How does a small helical protein grip a surface made largely of loops? On this bacterial Cupin type-1 domain-containing protein, prolines, alanines and aromatic rings lie among exposed backbone groups and charged side chains. A binder has to cover the nonpolar patches without leaving buried polar groups short of partners.

The target sequence: MEATGDVIREVPGLYQVIRFVPLRRTKSVAFDWLPLREIGRIDAIDRVMHGPGAFSPGSVGEVERPWYMHPHQDDHLLVLHGTRHVEIYTAAHGRIERFIAEPDRIEMNGELLYDGPAVLVWPRGVFHRIISGESGSASVNLATHHEGFDIRTNFNVYDLDPATGRFECIREGHLDQGGLT

The starting design, a minibinder of 92 residues: HRDEERRFFREVRRLMRELLESLEQGKSISDSEAVKRLVKAAKRSPNPLYQQLAALLIAVARGPRSMSPEEIKQFLERLLAALEREFDDDDD

The predicted pose of the binder on its target:
């Protein structure tokens, strides 16, 4: 089996980091590309805009920094502006992994992974939460929908204790989706 | 419903233990029927632990380059422990 060779870091069931390959450079213009063989079928594109310091998901009651978990969706995050601090967790891994993703840079736990554009991928079942930097951030999420995908619950919000792996759904996603209720 | 959840958990646990035994014996699990059955059983559940199990096993079935059999075993053991904490609340 031959991958296209651009997966920089991978932990099965938790994440992949896949670099864009430089394609074309002319004066003041850069094209980079990512062959879709590396990321499979994309079923939706989400345009996600964060203001300065924004939390995603936002606070729920007394839980200030809750988490998303998509039971039937994979996420492929491409940051095009600003800085996005992404935390992910699974019980199999047992600790939070922390990424800083920017248009031309991605770090993990203080280690530079790639000094260039990359996609951060996490599959179904991975808890994740994000905070944006001082300038906010803009991203495109390329989503894969699996059997059982339900937009009403895809954005359910969880309280999670990473020390024990205990979790509780504390807000159903559809409650913040006025056009889809 | 709790009884159905416990029966489902017990079946998943049985299959996971089968996989762990195969890994301990040095056997490849990429084409294992237990993997196929676990993925089929787990992937439709909205429960995060079953989804994490499904995602791991789907990746394992594709032949992951970054994870040794020992690392796969450790991940499965941690998932099994988490499932036991969630669903196994006594000594039956």
């Amino acid at each position: 089996m031959e991958a296209t060779g651009d997966v920089i870091r991978e932990v099965p069931g938790l994440y992949q980091v896949i670099r864009f390959v430089p394609l074309r450079r002319t004066k003041s213009v850069a094209f980079d590309w990512l062959p879709l063989r590396e990321i499979g079928r994309i079923d939706a594109i989400d345009r996600v805009m964060h203001g300065p310091g924004a939390f995603s998901p936002g606070s729920v009651g007394e839980v200030e920094r809750p988490w998303y978990m998509h039971p039937h969706q994979d996420d492929h995050l491409l940051v095009l502006h600003g800085t996005r601090h992404v935390e992910i967790y699974t019980a199999a891994h047992g600790r939070i992994e922390r990424f800083i993703a920017e248009p031309d840079r991605i770090e993990m736990n203080g280690e530079l992974l790639y000094d260039g554009p990359a996609v951060l991928v996490w599959p179904r079942g991975v808890f994740h939460r994000i905070i944006s930097g001082e300038s906010g951030s803009a991203s495109v999420n390329l989503a894969t929908h699996h059997e059982g995908f339900d937009i009403r619950t895809n954005f359910n919000v969880y309280d999670l204790d990473p020390a024990t792996g205990r979790f509780e759904c504390i807000r159903e996603g559809h409650l913040d989706q006025g056009g889809l209720t | 419903h709790r009884d159905e959840e416990r029966r489902f958990f017990r079946e998943v646990r049985r299959l996971m233990r089968e996989l762990l035994e195969s890994l301990e014996q040095g056997k490849s699990i990429s084409d294992s029927e237990a993997v196929k059955r676990l993925v089929k059983a787990a992937k439709r559940s909205p429960n995060p632990l079953y989804q994490q199990l499904a995602a791991l096993l789907i990746a394992v079935a594709r032949g992951p380059r970054s994870m040794s059999p020992e690392e796969i075993k450790q991940f499965l053991e941690r998932l099994l422990a988490a499932l036991e904490r969630e669903f196994d609340d006594d000594d039956d």

All structures and binding outcomes here are computational estimates, and none has been measured. Every change is made in the binder, and each variant is built on, and compared with, the best design so far.

## A55P/L56R

In the binder's third helix, Ala55 rests against target Pro123 and Leu56 against target Pro12. Is A55P/L56R predicted to be affinity-enhancing, affinity-reducing or neutral?

Strongly affinity-reducing, by prediction, so the starting design stays. No reliable bound structure emerges. Proline may disrupt the helix, and arginine brings charge to a nonpolar contact, so either could be responsible.

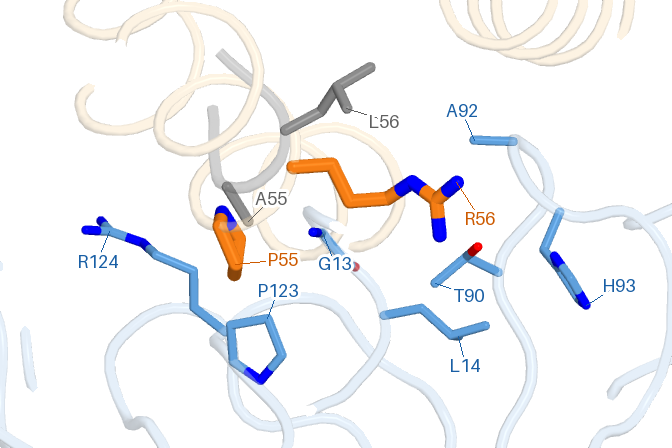
A55P/L56R is laid onto the earlier design's pose, with old side chains gray, new ones orange and target residues, including Gly13, Pro123 and Arg124, blue. Here and below, any dashes link polar atoms that lie close in one sampled model; the text counts only contacts that most of the models share.

## A59S/L79F

Binder Ala59 touches target Pro12, while Leu79, in the binder's fourth helix, meets target Ala92. Does A59S/L79F improve predicted binding, or is it a liability?

It is a large predicted liability and is dropped. The binder cannot be placed with confidence. A hydroxyl may suit the proline ring poorly, or phenylalanine may crowd the space that leucine fills.

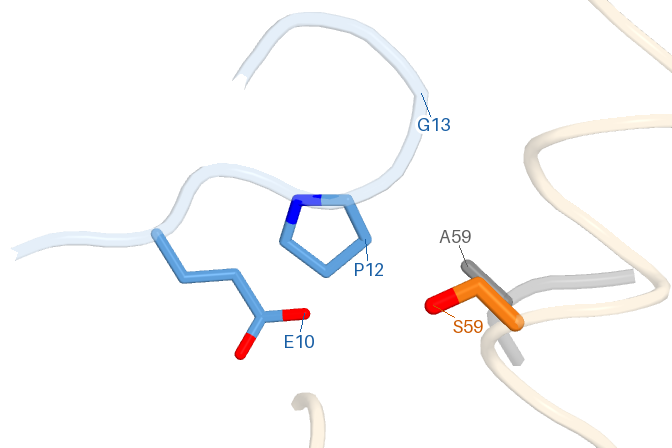
A59S is shown with target Glu10, Pro12 and Gly13.

## G63N/L83M

Neither Gly63, in a binder loop, nor Leu83, in its fourth helix, keeps a consistent contact with the target. Is G63N/L83M worth synthesizing if the goal is tighter binding?

Likely yes: it is predicted to bind better, and both changes are carried forward. Neither new residue steadily touches the target, but binder Glu86 now lies against target Phe167. The benefit may be indirect, through loop shape or helix packing, and cannot be assigned to either change alone.

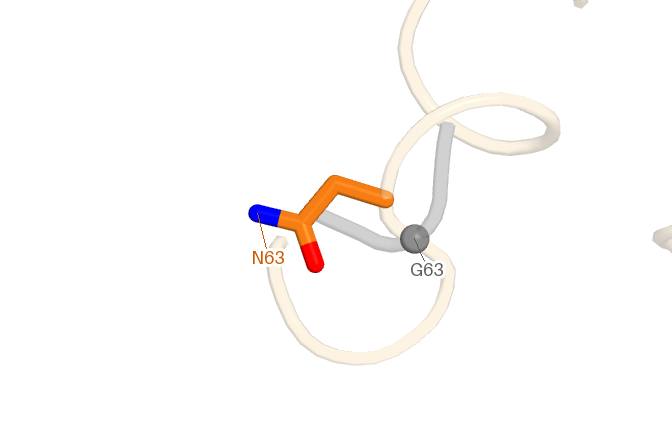
G63N is shown with no target residue near enough to be drawn.

## N47L/A59V

Asn47, in a binder loop, grazes target Phe167, and binder Ala59 sits against target Pro12. In what direction, if any, would N47L/A59V move binding?

Sharply downward, in the prediction, and the pair is discarded. There is no dependable pose to inspect. Both serine and valine at binder position 59 appear in much poorer variants, which suggests a snug fit for alanine, though each comes with a second change.

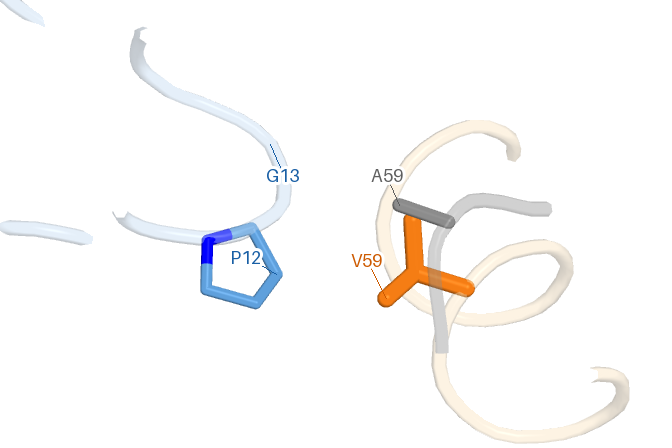
A59V is shown beside target Pro12 and Gly13.

## L49A/F75Y

Leu49, in the binder's third helix, leans on target Phe167, and Phe75, in its fourth, covers target Val11 and Ala92. Does L49A/F75Y do anything to binding at all?

Yes, it is predicted to weaken it greatly, and it is not kept. Binder Ala49 has no steady partner, and Tyr75 retains only target Ala92. Binder Gln52 loses its hydrogen bond to the backbone of target Ala91, although binder Pro46 gains contact with target Pro71. Reduced nonpolar coverage and the lost bond probably outweigh that gain.

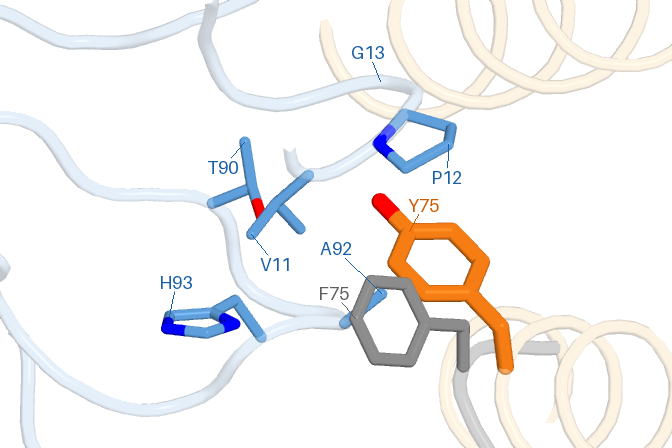
F75Y is shown among target residues including Val11, Pro12, Ala92 and His93.

## L49N/L56F

Binder Leu49 and Leu56 cover target Phe167 and Pro12, respectively. How should L49N/L56F be classed: as raising affinity, lowering it or leaving it alone?

As lowering predicted affinity, so both leucines stay. Binder Phe56 still meets target Pro12, but Asn49 only brushes target Ala91 and Phe167. Binder Pro46 picks up target Pro71, while binder Phe75 loses target Val11. A short polar amide is probably a poor substitute for leucine against an aromatic ring.

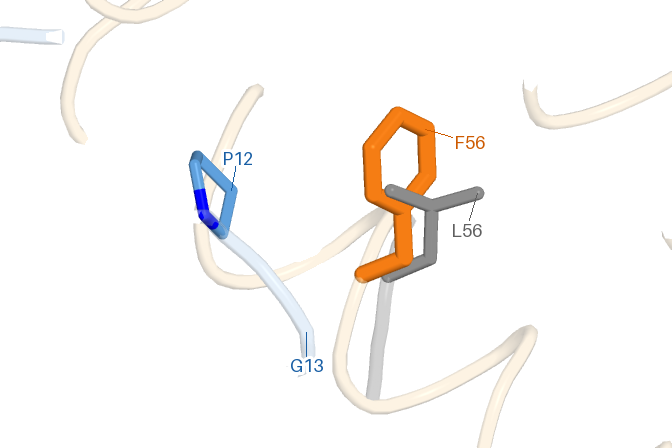
L56F is shown next to target Pro12 and Gly13.

## R78F/E86D

In the binder's fourth helix, Arg78 lies against target Ala92 and hydrogen-bonds to its backbone, while Glu86 touches target Phe167. Is R78F/E86D an improvement or a liability?

A serious liability for predicted binding, and it is set aside. Modelling finds no convincing complex. Phenylalanine's side chain cannot supply arginine's hydrogen bond, and the shorter aspartate may fall short of the target's ring.

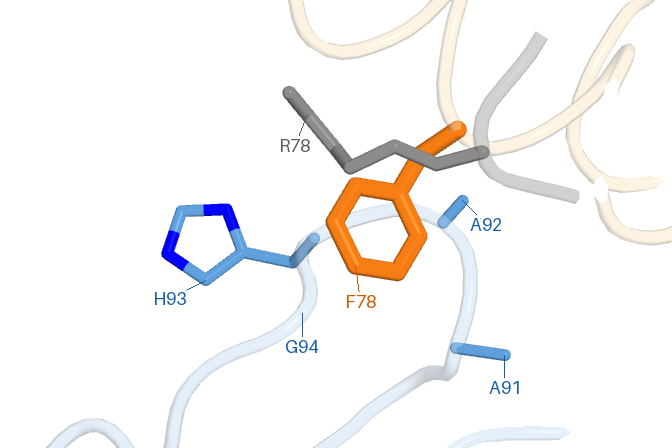
R78F is shown with target Ala91, Ala92, His93 and Gly94.

## L49M/L79Y

Binder Leu49 contacts target Phe167, and binder Leu79 contacts target Ala92. Would L49M/L79Y be worth making for tighter binding?

No, it is expected to bind far worse and is left behind. Its bound position is uncertain. Tyrosine, like phenylalanine earlier, may be too bulky at binder position 79, but methionine's share of the loss cannot be separated out.

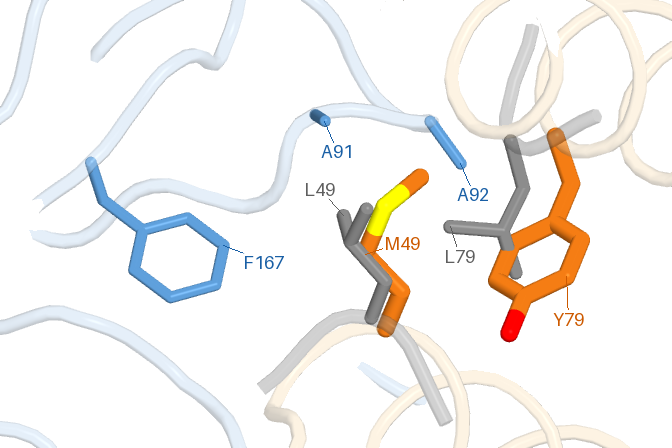
L49M/L79Y is shown with target Ala91, Ala92 and Phe167.

## Q51W/A55G

Gln51, in the binder's third helix, touches target Pro71 and Arg124 and hydrogen-bonds to the latter. Binder Ala55 meets target Pro123. Which way, if either, would Q51W/A55G shift binding?

Far downward, as computed, and neither change is retained. No trustworthy arrangement is found. Tryptophan replaces a hydrogen-bonding amide with a large ring, while glycine removes a contacting methyl group and may loosen the helix.

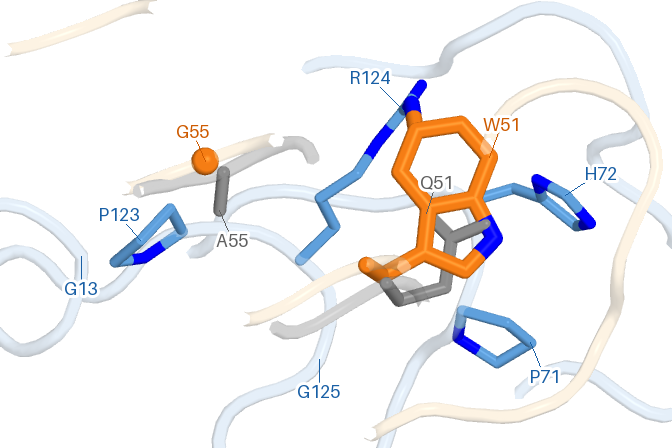
Q51W/A55G is shown near target residues including Pro71, Pro123 and Arg124.

## P46V/Q52Y

Pro46, in a binder loop, lightly touches target Met69 and Pro71. Gln52, in the binder's third helix, fits against target Thr90 and Gly125 and hydrogen-bonds to the backbones of target Ala91 and Gly125. Does P46V/Q52Y affect binding at all?

Yes, predicted binding is much weaker, and the variant is dropped. The model settles on no clear pose. Tyrosine probably cannot reproduce the way glutamine's amide bridges two target loops, and losing proline may also reshape the binder's loop.

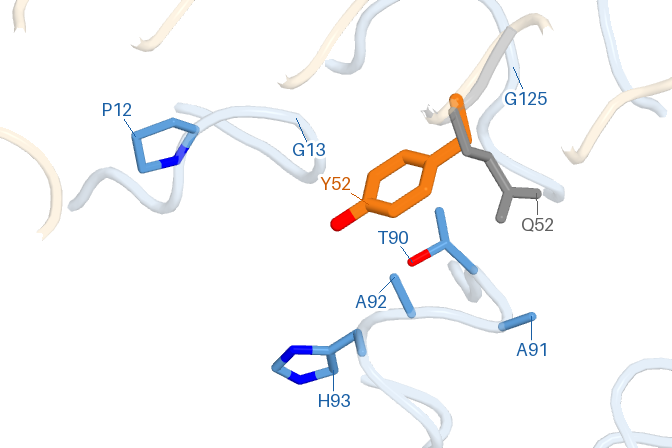
Q52Y is shown among target residues including Thr90, Ala91 and Gly125.

## A55Y/R85Q

Binder Ala55 rests on target Pro123. Arg85, in the binder's fourth helix, touches target Thr164 and hydrogen-bonds to its backbone. Is A55Y/R85Q affinity-enhancing, affinity-reducing or neutral?

It is predicted to be strongly affinity-reducing and is not adopted. Binder Tyr55 reaches target Pro123 and Arg124, but Gln85 only skims target Thr164 and Arg166. Binder Gln51 trades its hydrogen bond with target Arg124 for one to the backbone of target Pro71.

Binder Gln52 gains a bond to the backbone of target Ala92 but loses its packing against target Gly125, which binder Pro48 now touches. Binder Leu56 leaves target Pro12. The large ring may displace the third helix, adding to the cost of the lost arginine bond.

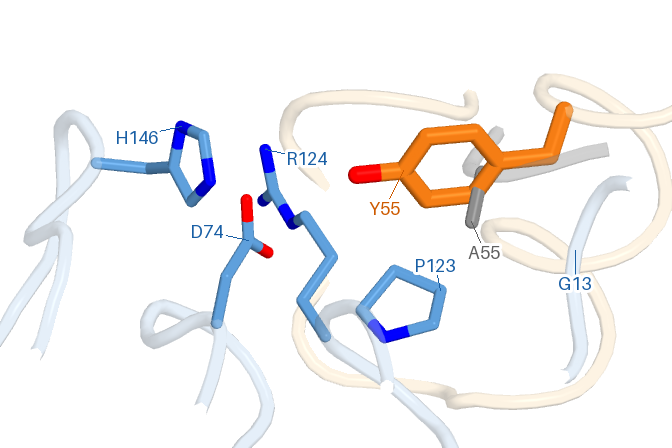
A55Y is shown with target residues including Asp74, Pro123, Arg124 and His146.

## A55L/L56I

Binder Ala55 and Leu56 lie against target Pro123 and Pro12, respectively. Does A55L/L56I help binding or hinder it?

It hinders predicted binding, so the best design so far stands. Binder Leu55 touches target Pro123 and Arg124, while Ile56 makes only glancing contact with target Pro12 and Gly13. Binder Pro46 and Pro48 gain contacts, but Gln52, Ala59 and Phe75 lose their packing against target Gly125, Pro12 and Val11, respectively. Binder Lys43 also comes close to the similarly charged target Arg124. As with tyrosine, extra bulk at binder position 55 seems to unsettle its neighbours.

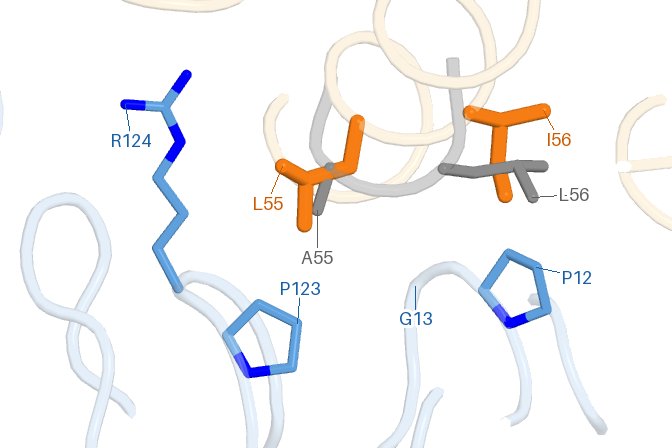
A55L/L56I is shown with target Pro12, Gly13, Pro123 and Arg124.

## P48F/L56I

At the start of the binder's third helix, Pro48 nestles among target Met69, Phe127 and Phe167. Binder Leu56 meets target Pro12. Is P48F/L56I worth synthesizing for a tighter grip?

No, it is predicted to bind much worse and is discarded. The binder shifts, with Phe48 touching target Met69, Pro71, Arg124 and Gly125, while Ile56 holds target Pro12. Binder Pro46 and Arg78 form new hydrogen bonds, but Leu49 loses target Phe167, and Gln51 loses both target Pro71 and its bond to target Arg124. Phenylalanine probably does not fit where the compact proline sits.

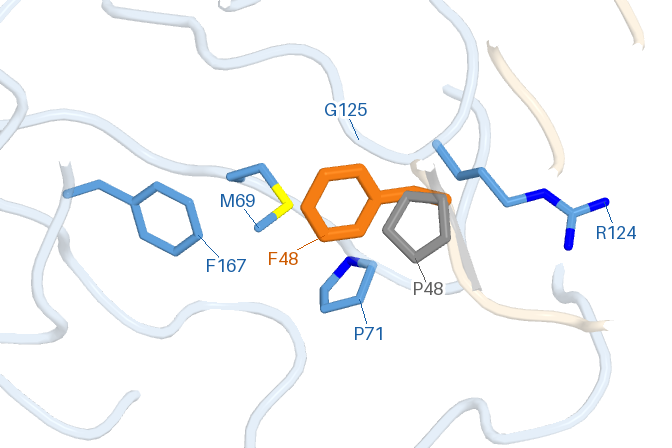
P48F is shown with the old binder laid onto the new pose, near target Met69, Pro71, Arg124, Gly125 and Phe167.

## R62Y/A82R

Arg62, in the binder's third helix, just reaches target Met1, and Ala82, in its fourth, grazes target Ala91. Would R62Y/A82R move binding up, down or nowhere?

Steeply down, by prediction, and the changes are not kept. No reliable complex results, and the faint original contacts do not explain so large a loss. One possibility is that arginine lacks room at binder position 82.

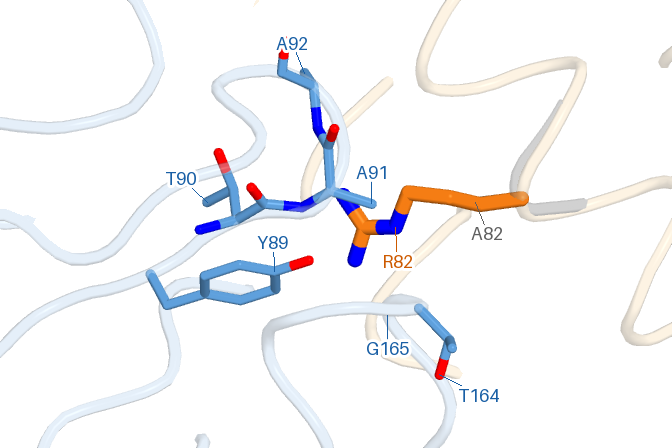
A82R is laid onto the earlier design's pose, near target residues including Tyr89, Ala91 and Thr164.

## S45E/M67A

In the binder's loops, Ser45 brushes target His72 and Met67 rests on target Pro12. Does S45E/M67A make any difference to binding?

Yes, it strengthens predicted binding, and both changes are kept. Binder Glu45 still only brushes target His72, and Ala67 maintains contact with target Pro12. Binder Arg62 gains a salt bridge with target Glu10, binder Ser66 settles against the same glutamate, and binder Phe75 reaches target Pro12. The smaller alanine may let the loop draw closer, although neither change is tested alone.

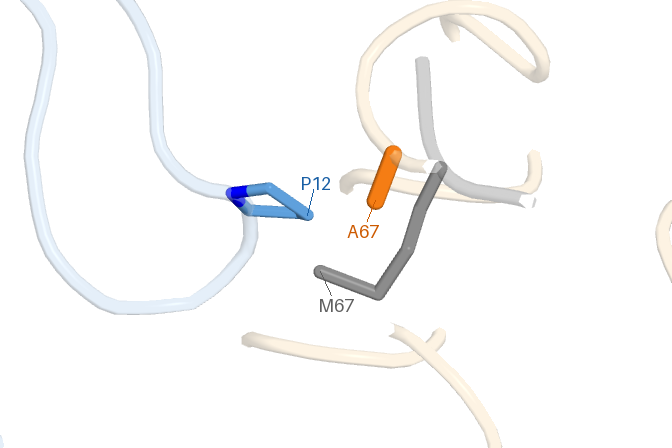
M67A is shown beside target Pro12.

## The resulting design

Which design comes out best overall? The one carrying S45E/G63N/M67A/L83M, which has a confidently modelled interface and is predicted to bind better than the start.

Its sequence: HRDEERRFFREVRRLMRELLESLEQGKSISDSEAVKRLVKAAKREPNPLYQQLAALLIAVARNPRSASPEEIKQFLERLLAAMEREFDDDDD

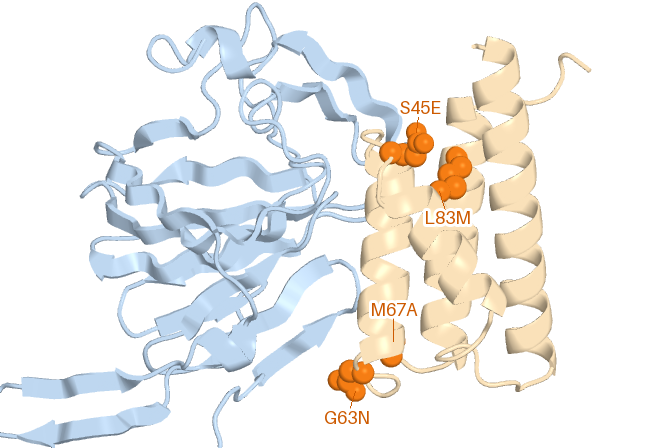
The whole final complex is shown with the target pale blue, the binder pale orange and the side chains of S45E/G63N/M67A/L83M as orange spheres.

What does this target want from a binder? The predictions favor a third helix with closely fitted nonpolar side chains: compact Pro48 against target Met69, Phe127 and Phe167, Leu49 against target Phe167, small Ala55 against target Pro123, and Leu56, Ala59 and Val60 around target Pro12. Between these, the amides of binder Gln51 and Gln52 hydrogen-bond to target Arg124 and to the target's loop backbones, respectively.

On the binder's fourth helix, they favor nonpolar Phe75 and Leu79 over target Ala92, with Arg78 and Arg85 donating hydrogen bonds to the backbones of target Ala92 and Thr164. Polar contacts complete the modelled rim. Binder Arg44 pairs with target Glu147, the backbone of binder Lys43 bonds to target Arg124, and binder Arg62 and Asn63 engage target Glu10.

The predictions argue against bulk at binder positions 48, 55, 59 and 79, proline or glycine at 55, giving up leucine at 49 or 56, and aromatic rings in place of the hydrogen-bonding side chains at 51, 52 and 78. Because the changes come in pairs, each of these preferences is an inference. Overall, the predictions favor preserving the central helical contacts and adjusting the loops and positions around them.